Client: The target is the bacterial molecular chaperone Tir.

Its sequence: MKTGQDIEGYLIKMGVSYDELGADTWMIRDYEEHVENLVVTLNDPVVLFSVKLADIPDGCDRLRLYEELLRLNAAEMVHGAYGLEGNSIVATDTLQAENLDFNEFQASVDALNLSITTHYRRLAPFLSRGPKAKA

The starting nanobody, numbered sequentially like the target: QVQLQESGGGLVQPGGSLRLSCAASGDISSFHILGWYRQSPGKQRELVATINRNGKTGHVYSVKGRFTISRENAKNAWYLQMNSLKPEDTGVYYCHAFSVAEGDSWGQGTQVTVSS

Computed backbone of the complex, before any changes:
Amino acid sequence: MKTGQDIEGYLIKMGVSYDELGADTWMIRDYEEHVENLVVTLNDPVVLFSVKLADIPDGCDRLRLYEELLRLNAAEMVHGAYGLEGNSIVATDTLQAENLDFNEFQASVDALNLSITTHYRRLAPFLSRGPKAKA
Amino acid sequence: QVQLQESGGGLVQPGGSLRLSCAASGDISSFHILGWYRQSPGKQRELVATINRNGKTGHVYSVKGRFTISRENAKNAWYLQMNSLKPEDTGVYYCHAFSVAEGDSWGQGTQVTVSS
Repeated sequence: MKTGQDIEGYLIKMGVSYDELGADTWMIRDYEEHVENLVVTLNDPVVLFSVKLADIPDGCDRLRLYEELLRLNAAEMVHGAYGLEGNSIVATDTLQAENLDFNEFQASVDALNLSITTHYRRLAPFLSRGPKAKA
Repeated sequence: QVQLQESGGGLVQPGGSLRLSCAASGDISSFHILGWYRQSPGKQRELVATINRNGKTGHVYSVKGRFTISRENAKNAWYLQMNSLKPEDTGVYYCHAFSVAEGDSWGQGTQVTVSS
């Protein structure tokens, strides 16, 4: 069984800056340029990871955006999936806590960071306002 | 950004009880952390209690066993039951919510005064 001390130990071993938010919840700050606040929650029997990719602006083509997100989930996610939370796109992952080790923990954090940094530019056209007549 | 509003503060004698409520203008089920902070005169704002979206709670040592945080997602609200109140619990209590999507949200604060 993993405890909060085990999770904090992994964060220390990774050498990341993090905040303790209480209730077995931690936030990794400033891990990558496009990955500012990655949240880790120990909620036995799982460990949950969450990070925001972007806010959804007014006037974008939401149907095209959501279709692209679903296609990314099906074909291009090593771990986890994109989803919607409020008016934001988030990436999440879930691991079983029972057999979790440092390598699996680090892999989930790194996979989410990779997904966001890789897909950020690919999603940028879908996050802009609809096309306008422009020279 | 959700709007948060505290209620339930007031004047109470030592040993008494109060129940603080935080009402949110929108859905709270997705917030990673809901919490209560307090600020005593001349001190920095400090964490009192938190509850995550799966119902796990945390309380600072000085209030453990006396204060209990709880939540009602259906009402977009969470609560702080404060029992066995002491003069040192006097302060302004703020509700707080955090998610990766919305960042931090804070209430305006409610005064709790524990005095004879």

Consultant: All structures and outcomes here are computed predictions, with nothing measured experimentally.

Client: Binder Arg53 forms a salt bridge with target Glu85. Weaker or stronger: the binder with Arg53His?

Consultant: Weaker, by prediction. Histidine makes no lasting contact from this CDR2 position, probably because it is shorter and mostly uncharged. The starting design remains the incumbent.

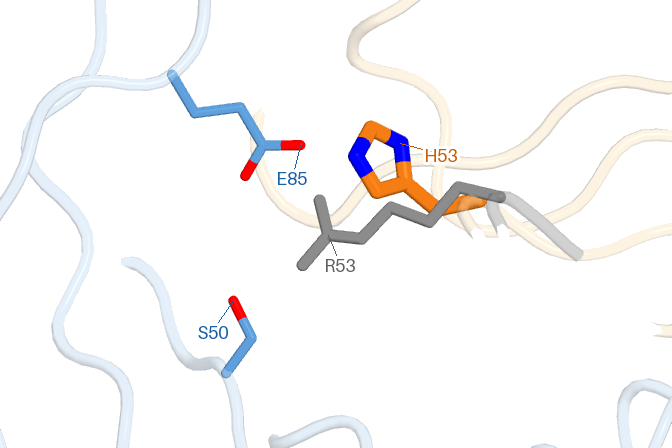
Arg53His is shown with the old side chain gray, the new one orange, and target Ser50 and Glu85 blue. These views use one predicted model apiece and draw its polar contacts as dashes; the text counts only contacts that most of the models share.

Client: In CDR1, Ile33 rests against target Thr25. Ile33Val/Arg53Tyr: good idea or bad idea for binding?

Consultant: Bad idea; predicted binding drops. Valine touches target Leu21 and Thr25, while tyrosine trades the salt bridge for target Leu48. Binder His32 also loses packing. Either mutation could be responsible.

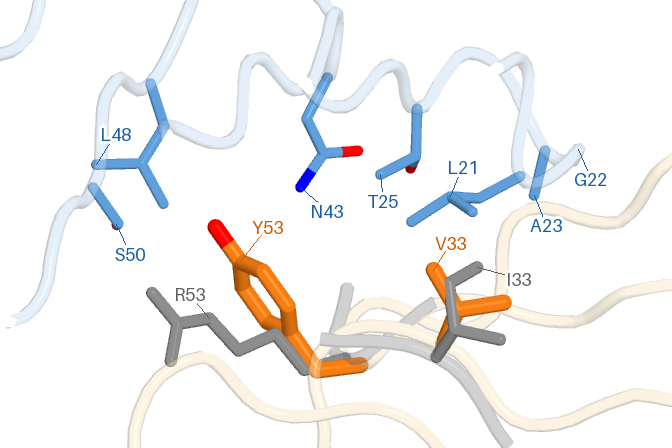
Ile33Val/Arg53Tyr is shown with target Leu21, Thr25 and Leu48.

Client: Binder Asn54 hydrogen-bonds to target Asn43, and Val100 in CDR3 meets target Val39, Ser50 and Val51. What is the expected affinity change for Asn54Ser/Val100Phe?

Consultant: A decrease. Serine keeps the hydrogen bond but loses packing. Phenylalanine additionally reaches target Asn37, Lys52, Glu85 and Val90, while binder His32 leaves target Ser50. The ring may crowd its neighbours, though the serine could also be the cause.

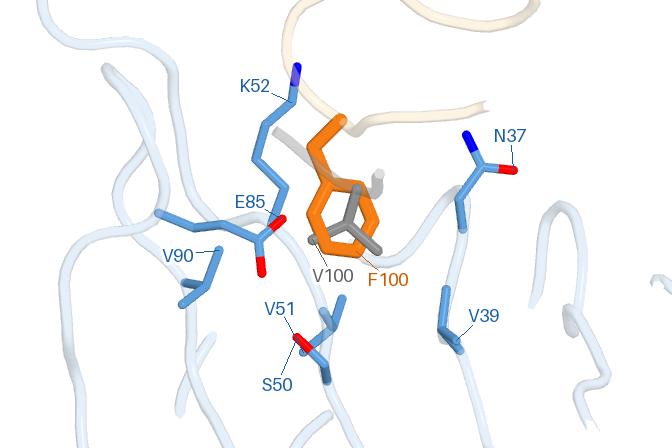
Val100Phe is shown with target Val39, Ser50, Val51 and Val90.

Client: If Val100Leu, at that same patch, were the only difference from the incumbent, would binding remain the same?

Consultant: No, it is predicted to increase, making this candidate the incumbent. Leucine keeps valine's partners, adds target Asn37, and forms backbone hydrogen bonds with target Lys52 and Glu85. A slightly longer nonpolar side chain seems to fit these strands better.

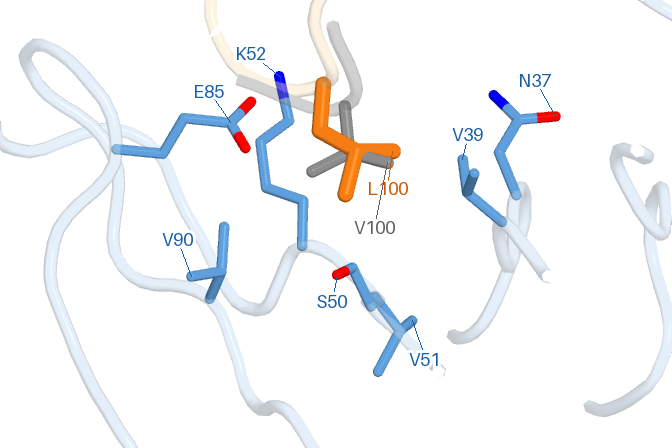
Val100Leu is shown with target Asn37, Val39, Lys52 and Glu85.

Client: Binder Asn54 now leans on target Asn43, and Ala101 only grazes the area around target Glu85. Weaker or stronger with Asn54Leu/Ala101Ser?

Consultant: Stronger in the model, so both carry forward. Leucine spreads across target Thr41, Asn43, Val46 and Leu48, with a backbone hydrogen bond to Asn43. Serine meets target Glu85, and binder Asn52 gains a hydrogen bond to the target's Leu42 backbone. Covering nonpolar surface plausibly helps, but the two contributions cannot be separated here.

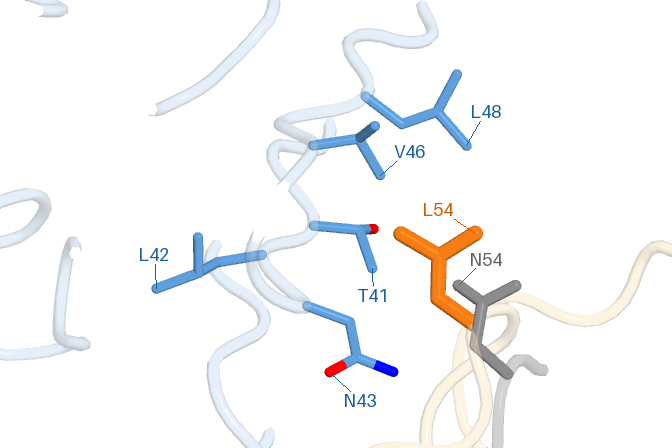
Asn54Leu is shown with target Thr41, Asn43, Val46 and Leu48.

Client: Binder Lys56 touches target Asn43 and forms a salt bridge with target Asp24, while Thr57 skims target Ala23. Is Lys56Leu/Thr57Trp a good or bad idea?

Consultant: Bad idea; modelled binding drops sharply. Leucine keeps both neighbours but cannot pair with the aspartate's charge, and tryptophan adds bulk with hardly any contact. Both could contribute.

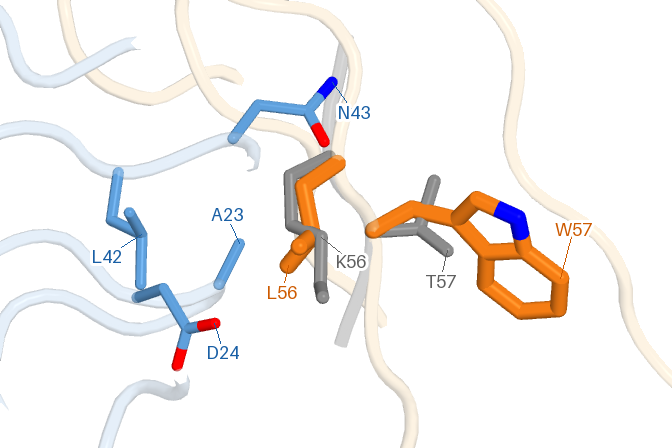
Lys56Leu/Thr57Trp is shown with target Ala23, Asp24 and Asn43.

Client: Binder Ile33 now contacts target Leu21 and Thr25, and Leu54 covers the patch around target Val46. What affinity change is expected for Ile33Leu/Leu54Ile?

Consultant: A large decrease. This candidate has no reliable predicted placement, so contacts cannot explain it. Both mutations merely move a side-chain branch, which suggests that shape matters at one or both sites.

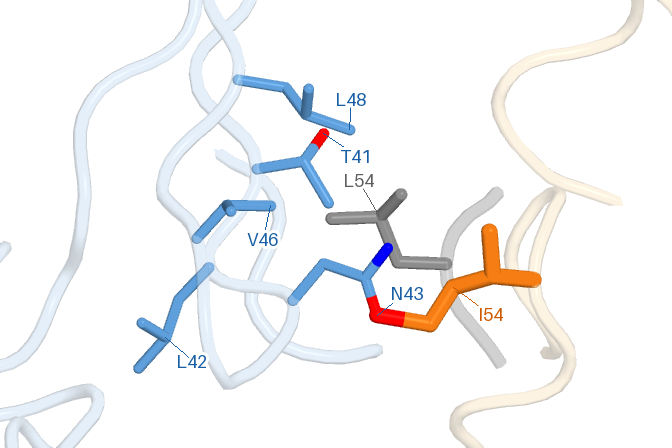
Leu54Ile is shown with target Thr41, Asn43, Val46 and Leu48.

Client: Gly58 in CDR2 hardly reaches target Ala23. With Gly58Asp as the only difference, would binding remain the same?

Consultant: No, it is expected to increase, and this becomes the incumbent. Aspartate settles against target Ala23, although binder Thr50 loses its hydrogen bond to that residue's backbone. Having a side chain to meet this target loop may help; no salt bridge appears.

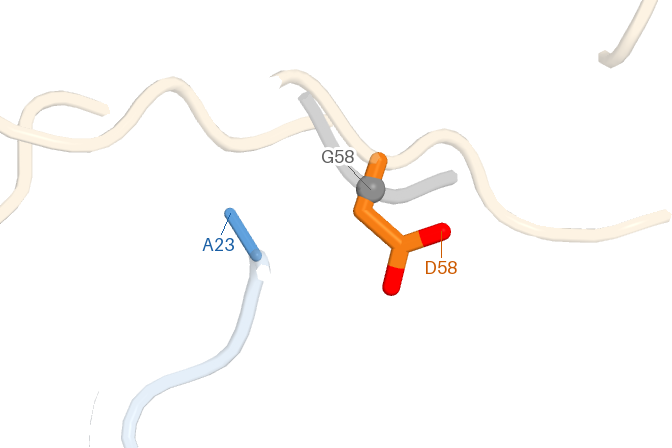
Gly58Asp is shown with target Ala23.

Client: Binder Leu54 now spans target Thr41, Leu42, Asn43, Val46 and Leu48, while Ser101 brushes target Asp55, Glu85 and their neighbours. Weaker or stronger: Leu54Thr/Ser101Tyr?

Consultant: Weaker, as computed. Tyrosine lies against target Asp55, Gly86, Asn87 and Ser88, but threonine holds only target Asn43, and binder Asn52 lets go of target Thr41 and Leu42. The CDR2 losses may outweigh anything the ring adds.

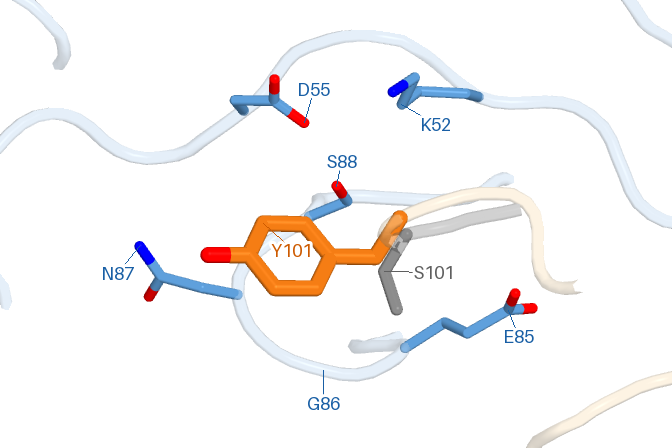
Ser101Tyr is shown with target Asp55, Gly86, Asn87 and Ser88.

Client: Binder Leu100 sits against target Asn37, Val39, Ser50 and Val51. Leu100Tyr: good idea or bad idea?

Consultant: Bad idea; predicted affinity falls. Tyrosine adds target Lys52, Glu85 and Val90, plus hydrogen bonds to the target backbone, so the contacts alone do not explain the loss. Perhaps the ring is awkward to accommodate.

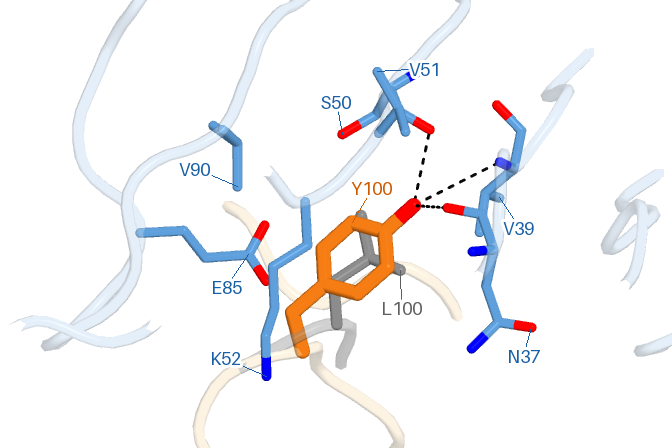
Leu100Tyr is shown with target Asn37, Val39, Ser50 and Val90.

Client: What is the expected affinity change for Leu54Ile alone, where the binder's leucine covers target Val46, Leu48 and their neighbours?

Consultant: A decrease. Isoleucine retains only target Asn43, and binder Asn52 and Arg53 lose their hold on that patch. Branching next to the backbone probably limits its reach. The loss is milder than with Ile33Leu/Leu54Ile, hinting that Ile33Leu contributes there, though the incumbents differ.

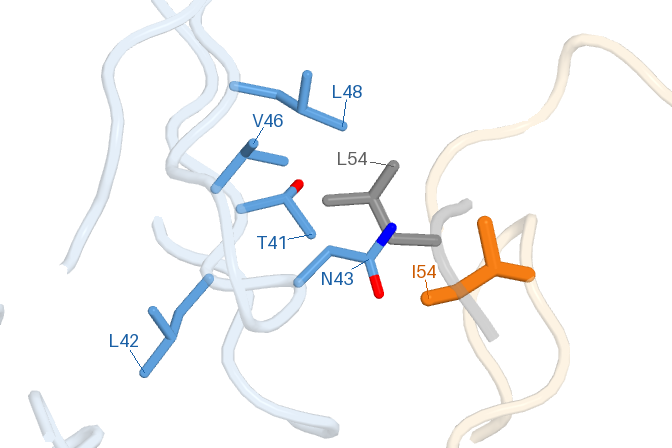
Leu54Ile is shown with target Leu42, Asn43, Val46 and Leu48.

Client: Binder Asp58 touches target Ala23, and Leu100 occupies the strands around target Val51. Would binding remain the same with only Asp58Tyr/Leu100Glu?

Consultant: No, it is predicted to decrease greatly. Tyrosine still meets target Ala23, while glutamate touches target Val39 and Lys52 but abandons Asn37, Ser50 and Val51. Charge on a partly nonpolar patch is a plausible cause, though this pair does not isolate it.

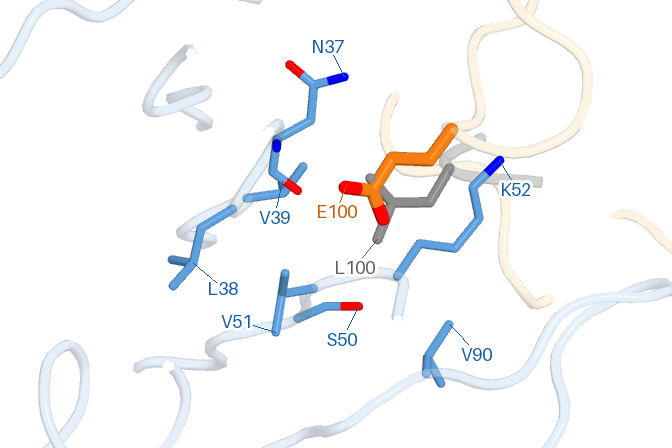
Leu100Glu is shown with target Val39, Ser50, Val51 and Lys52.

Client: In CDR3, Phe98 rests on target Leu21 and Met27, and Ser99 has no persistent partner. Weaker or stronger: Phe98Ala/Ser99Thr?

Consultant: Stronger, by prediction, and both join the incumbent. Alanine gives up the ring's contacts, and threonine only grazes target Glu85. In CDR1, however, Ser30 and Phe31 engage target Glu85, and His32 reaches target Thr25. Binder Leu100 loses target Val39 and its bond to target Lys52. The loops may settle more favorably, but neither mutation can take sole credit.

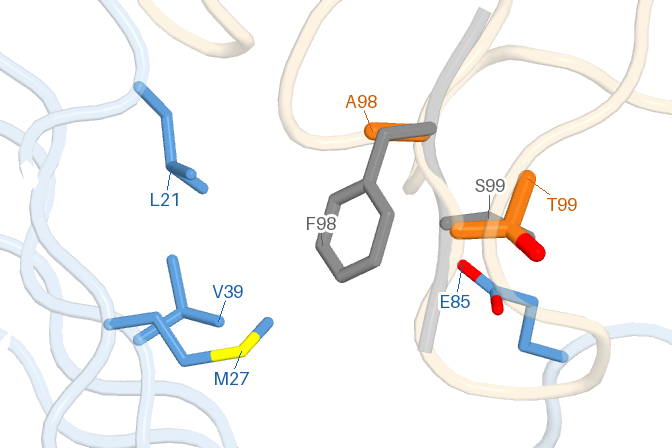
Phe98Ala/Ser99Thr is shown with target Leu21, Met27, Val39 and Glu85.

Client: Binder Leu100 now nestles against target Ser50, Val51 and Val90. Leu100Thr: good or bad idea for binding?

Consultant: Bad idea; computed binding drops steeply. Threonine gains hydrogen bonds with target Asn37 and Glu85 but misses Val90, and binder Ser30 and Phe31 release target Glu85. It is probably too short and polar to replace leucine.

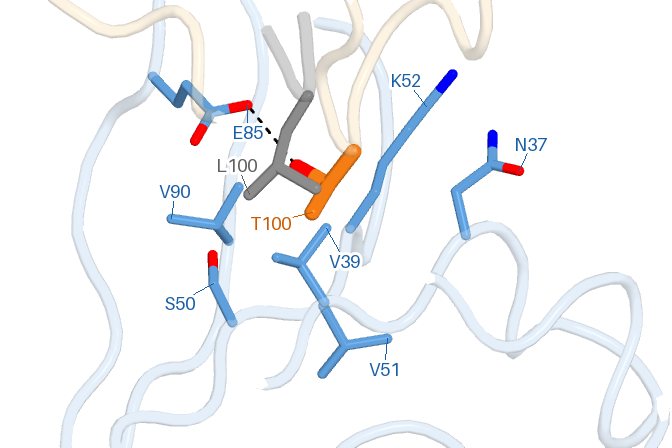
Leu100Thr is shown with target Asn37, Val51, Glu85 and Val90.

Client: What affinity change is expected for Leu100Glu by itself, starting from those same leucine contacts?

Consultant: A large decrease. Glutamate leaves target Ser50, Val51 and Val90 and lies against target Lys52 without forming a salt bridge. The recent CDR1 contacts disappear too. This supports the inference that charge suits the site poorly, even with a lysine nearby.

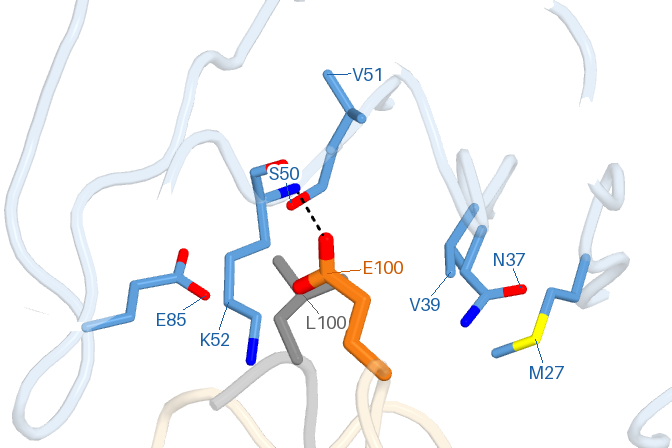
Leu100Glu is shown with target Asn37, Ser50, Val51 and Lys52.

Client: Binder Asn52 touches target Thr41 and hydrogen-bonds to the backbone of target Ala23 and Leu42. If Asn52Trp were the only difference, would binding hold steady?

Consultant: No, predicted binding falls heavily, and no dependable bound arrangement emerges. Tryptophan likely cannot fit where the small amide links two stretches of target backbone.

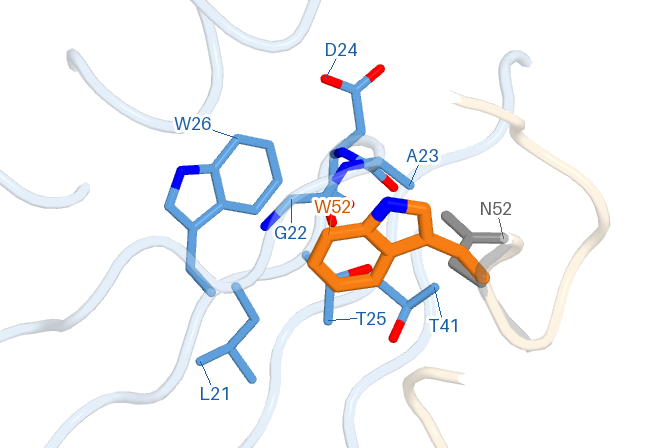
Asn52Trp, overlaid on the incumbent's pose, is shown with target Ala23, Asp24, Thr25 and Thr41.

Client: Binder Leu54 still covers target Thr41, Leu42, Asn43, Val46 and Leu48. Weaker or stronger with Leu54His?

Consultant: Weaker in the model. Histidine keeps only target Asn43 and Leu48, and CDR1 loses contacts, although binder Arg53 regains its salt bridge with target Glu85. A flat, polar ring seems to match this surface less well than leucine.

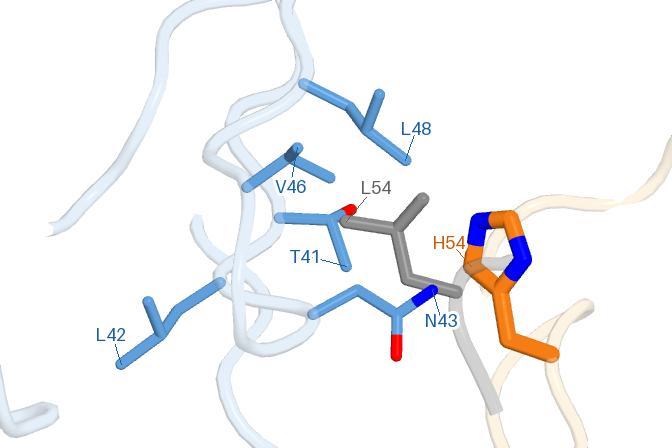
Leu54His is shown with target Thr41, Asn43, Val46 and Leu48.

Client: Leu100Asn replaces the binder leucine lying on target Ser50, Val51 and Val90. Good idea or bad idea?

Consultant: Bad idea; expected affinity is far lower. The binder shifts, and asparagine touches target Asn37 and hydrogen-bonds to target Ser50 and Glu85, leaving both valines. Since it is close to leucine in size, lost nonpolar packing is the likely reason.

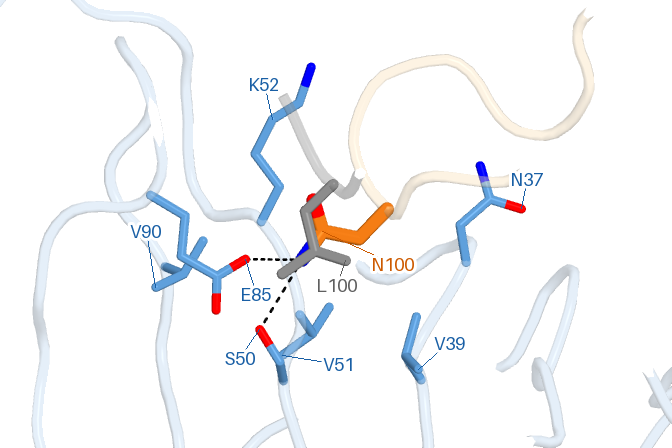
Leu100Asn is shown with target Asn37, Ser50, Glu85 and Val90.

Client: Which candidate is best overall?

Consultant: The one carrying Asn54Leu/Gly58Asp/Phe98Ala/Ser99Thr/Val100Leu/Ala101Ser. It is predicted to bind far better than the starting design, with a confidently modelled interface.

Its sequence: QVQLQESGGGLVQPGGSLRLSCAASGDISSFHILGWYRQSPGKQRELVATINRLGKTDHVYSVKGRFTISRENAKNAWYLQMNSLKPEDTGVYYCHAATLSEGDSWGQGTQVTVSS

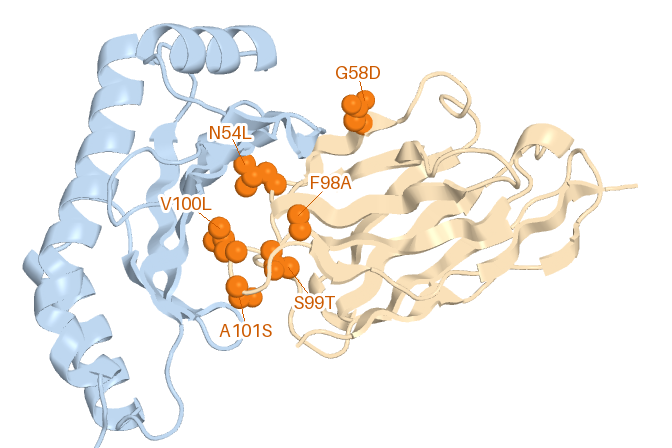
The whole final complex is shown with the target pale blue, the binder pale orange, and side chains that differ from the start as orange spheres.

Client: What does this target want from a binder?

Consultant: The predictions favor leucine on two patches of the target's strands. Binder Leu54 covers target Thr41 through Asn43, Val46 and Leu48, while binder Leu100 covers target Ser50, Val51 and Val90.

Around these, they favor binder Asn52 bridging the target backbone, Lys56 paired with target Asp24, and Asp58 against target Ala23. Binder Ile33 rests on target Leu21 and Thr25, and binder Ser30, Phe31 and Ser101 gather around target Glu85. Binder Ala98 and Thr99 are supported only as a pair, and the evidence at binder positions 33, 56 and 101 also comes from paired mutations.

They disfavor polar, charged or aromatic replacements at binder position 100, isoleucine or histidine at 54, tryptophan at 52, and histidine at 53. Extra contacts or hydrogen bonds do not make up for losing either well-fitted leucine in these predictions.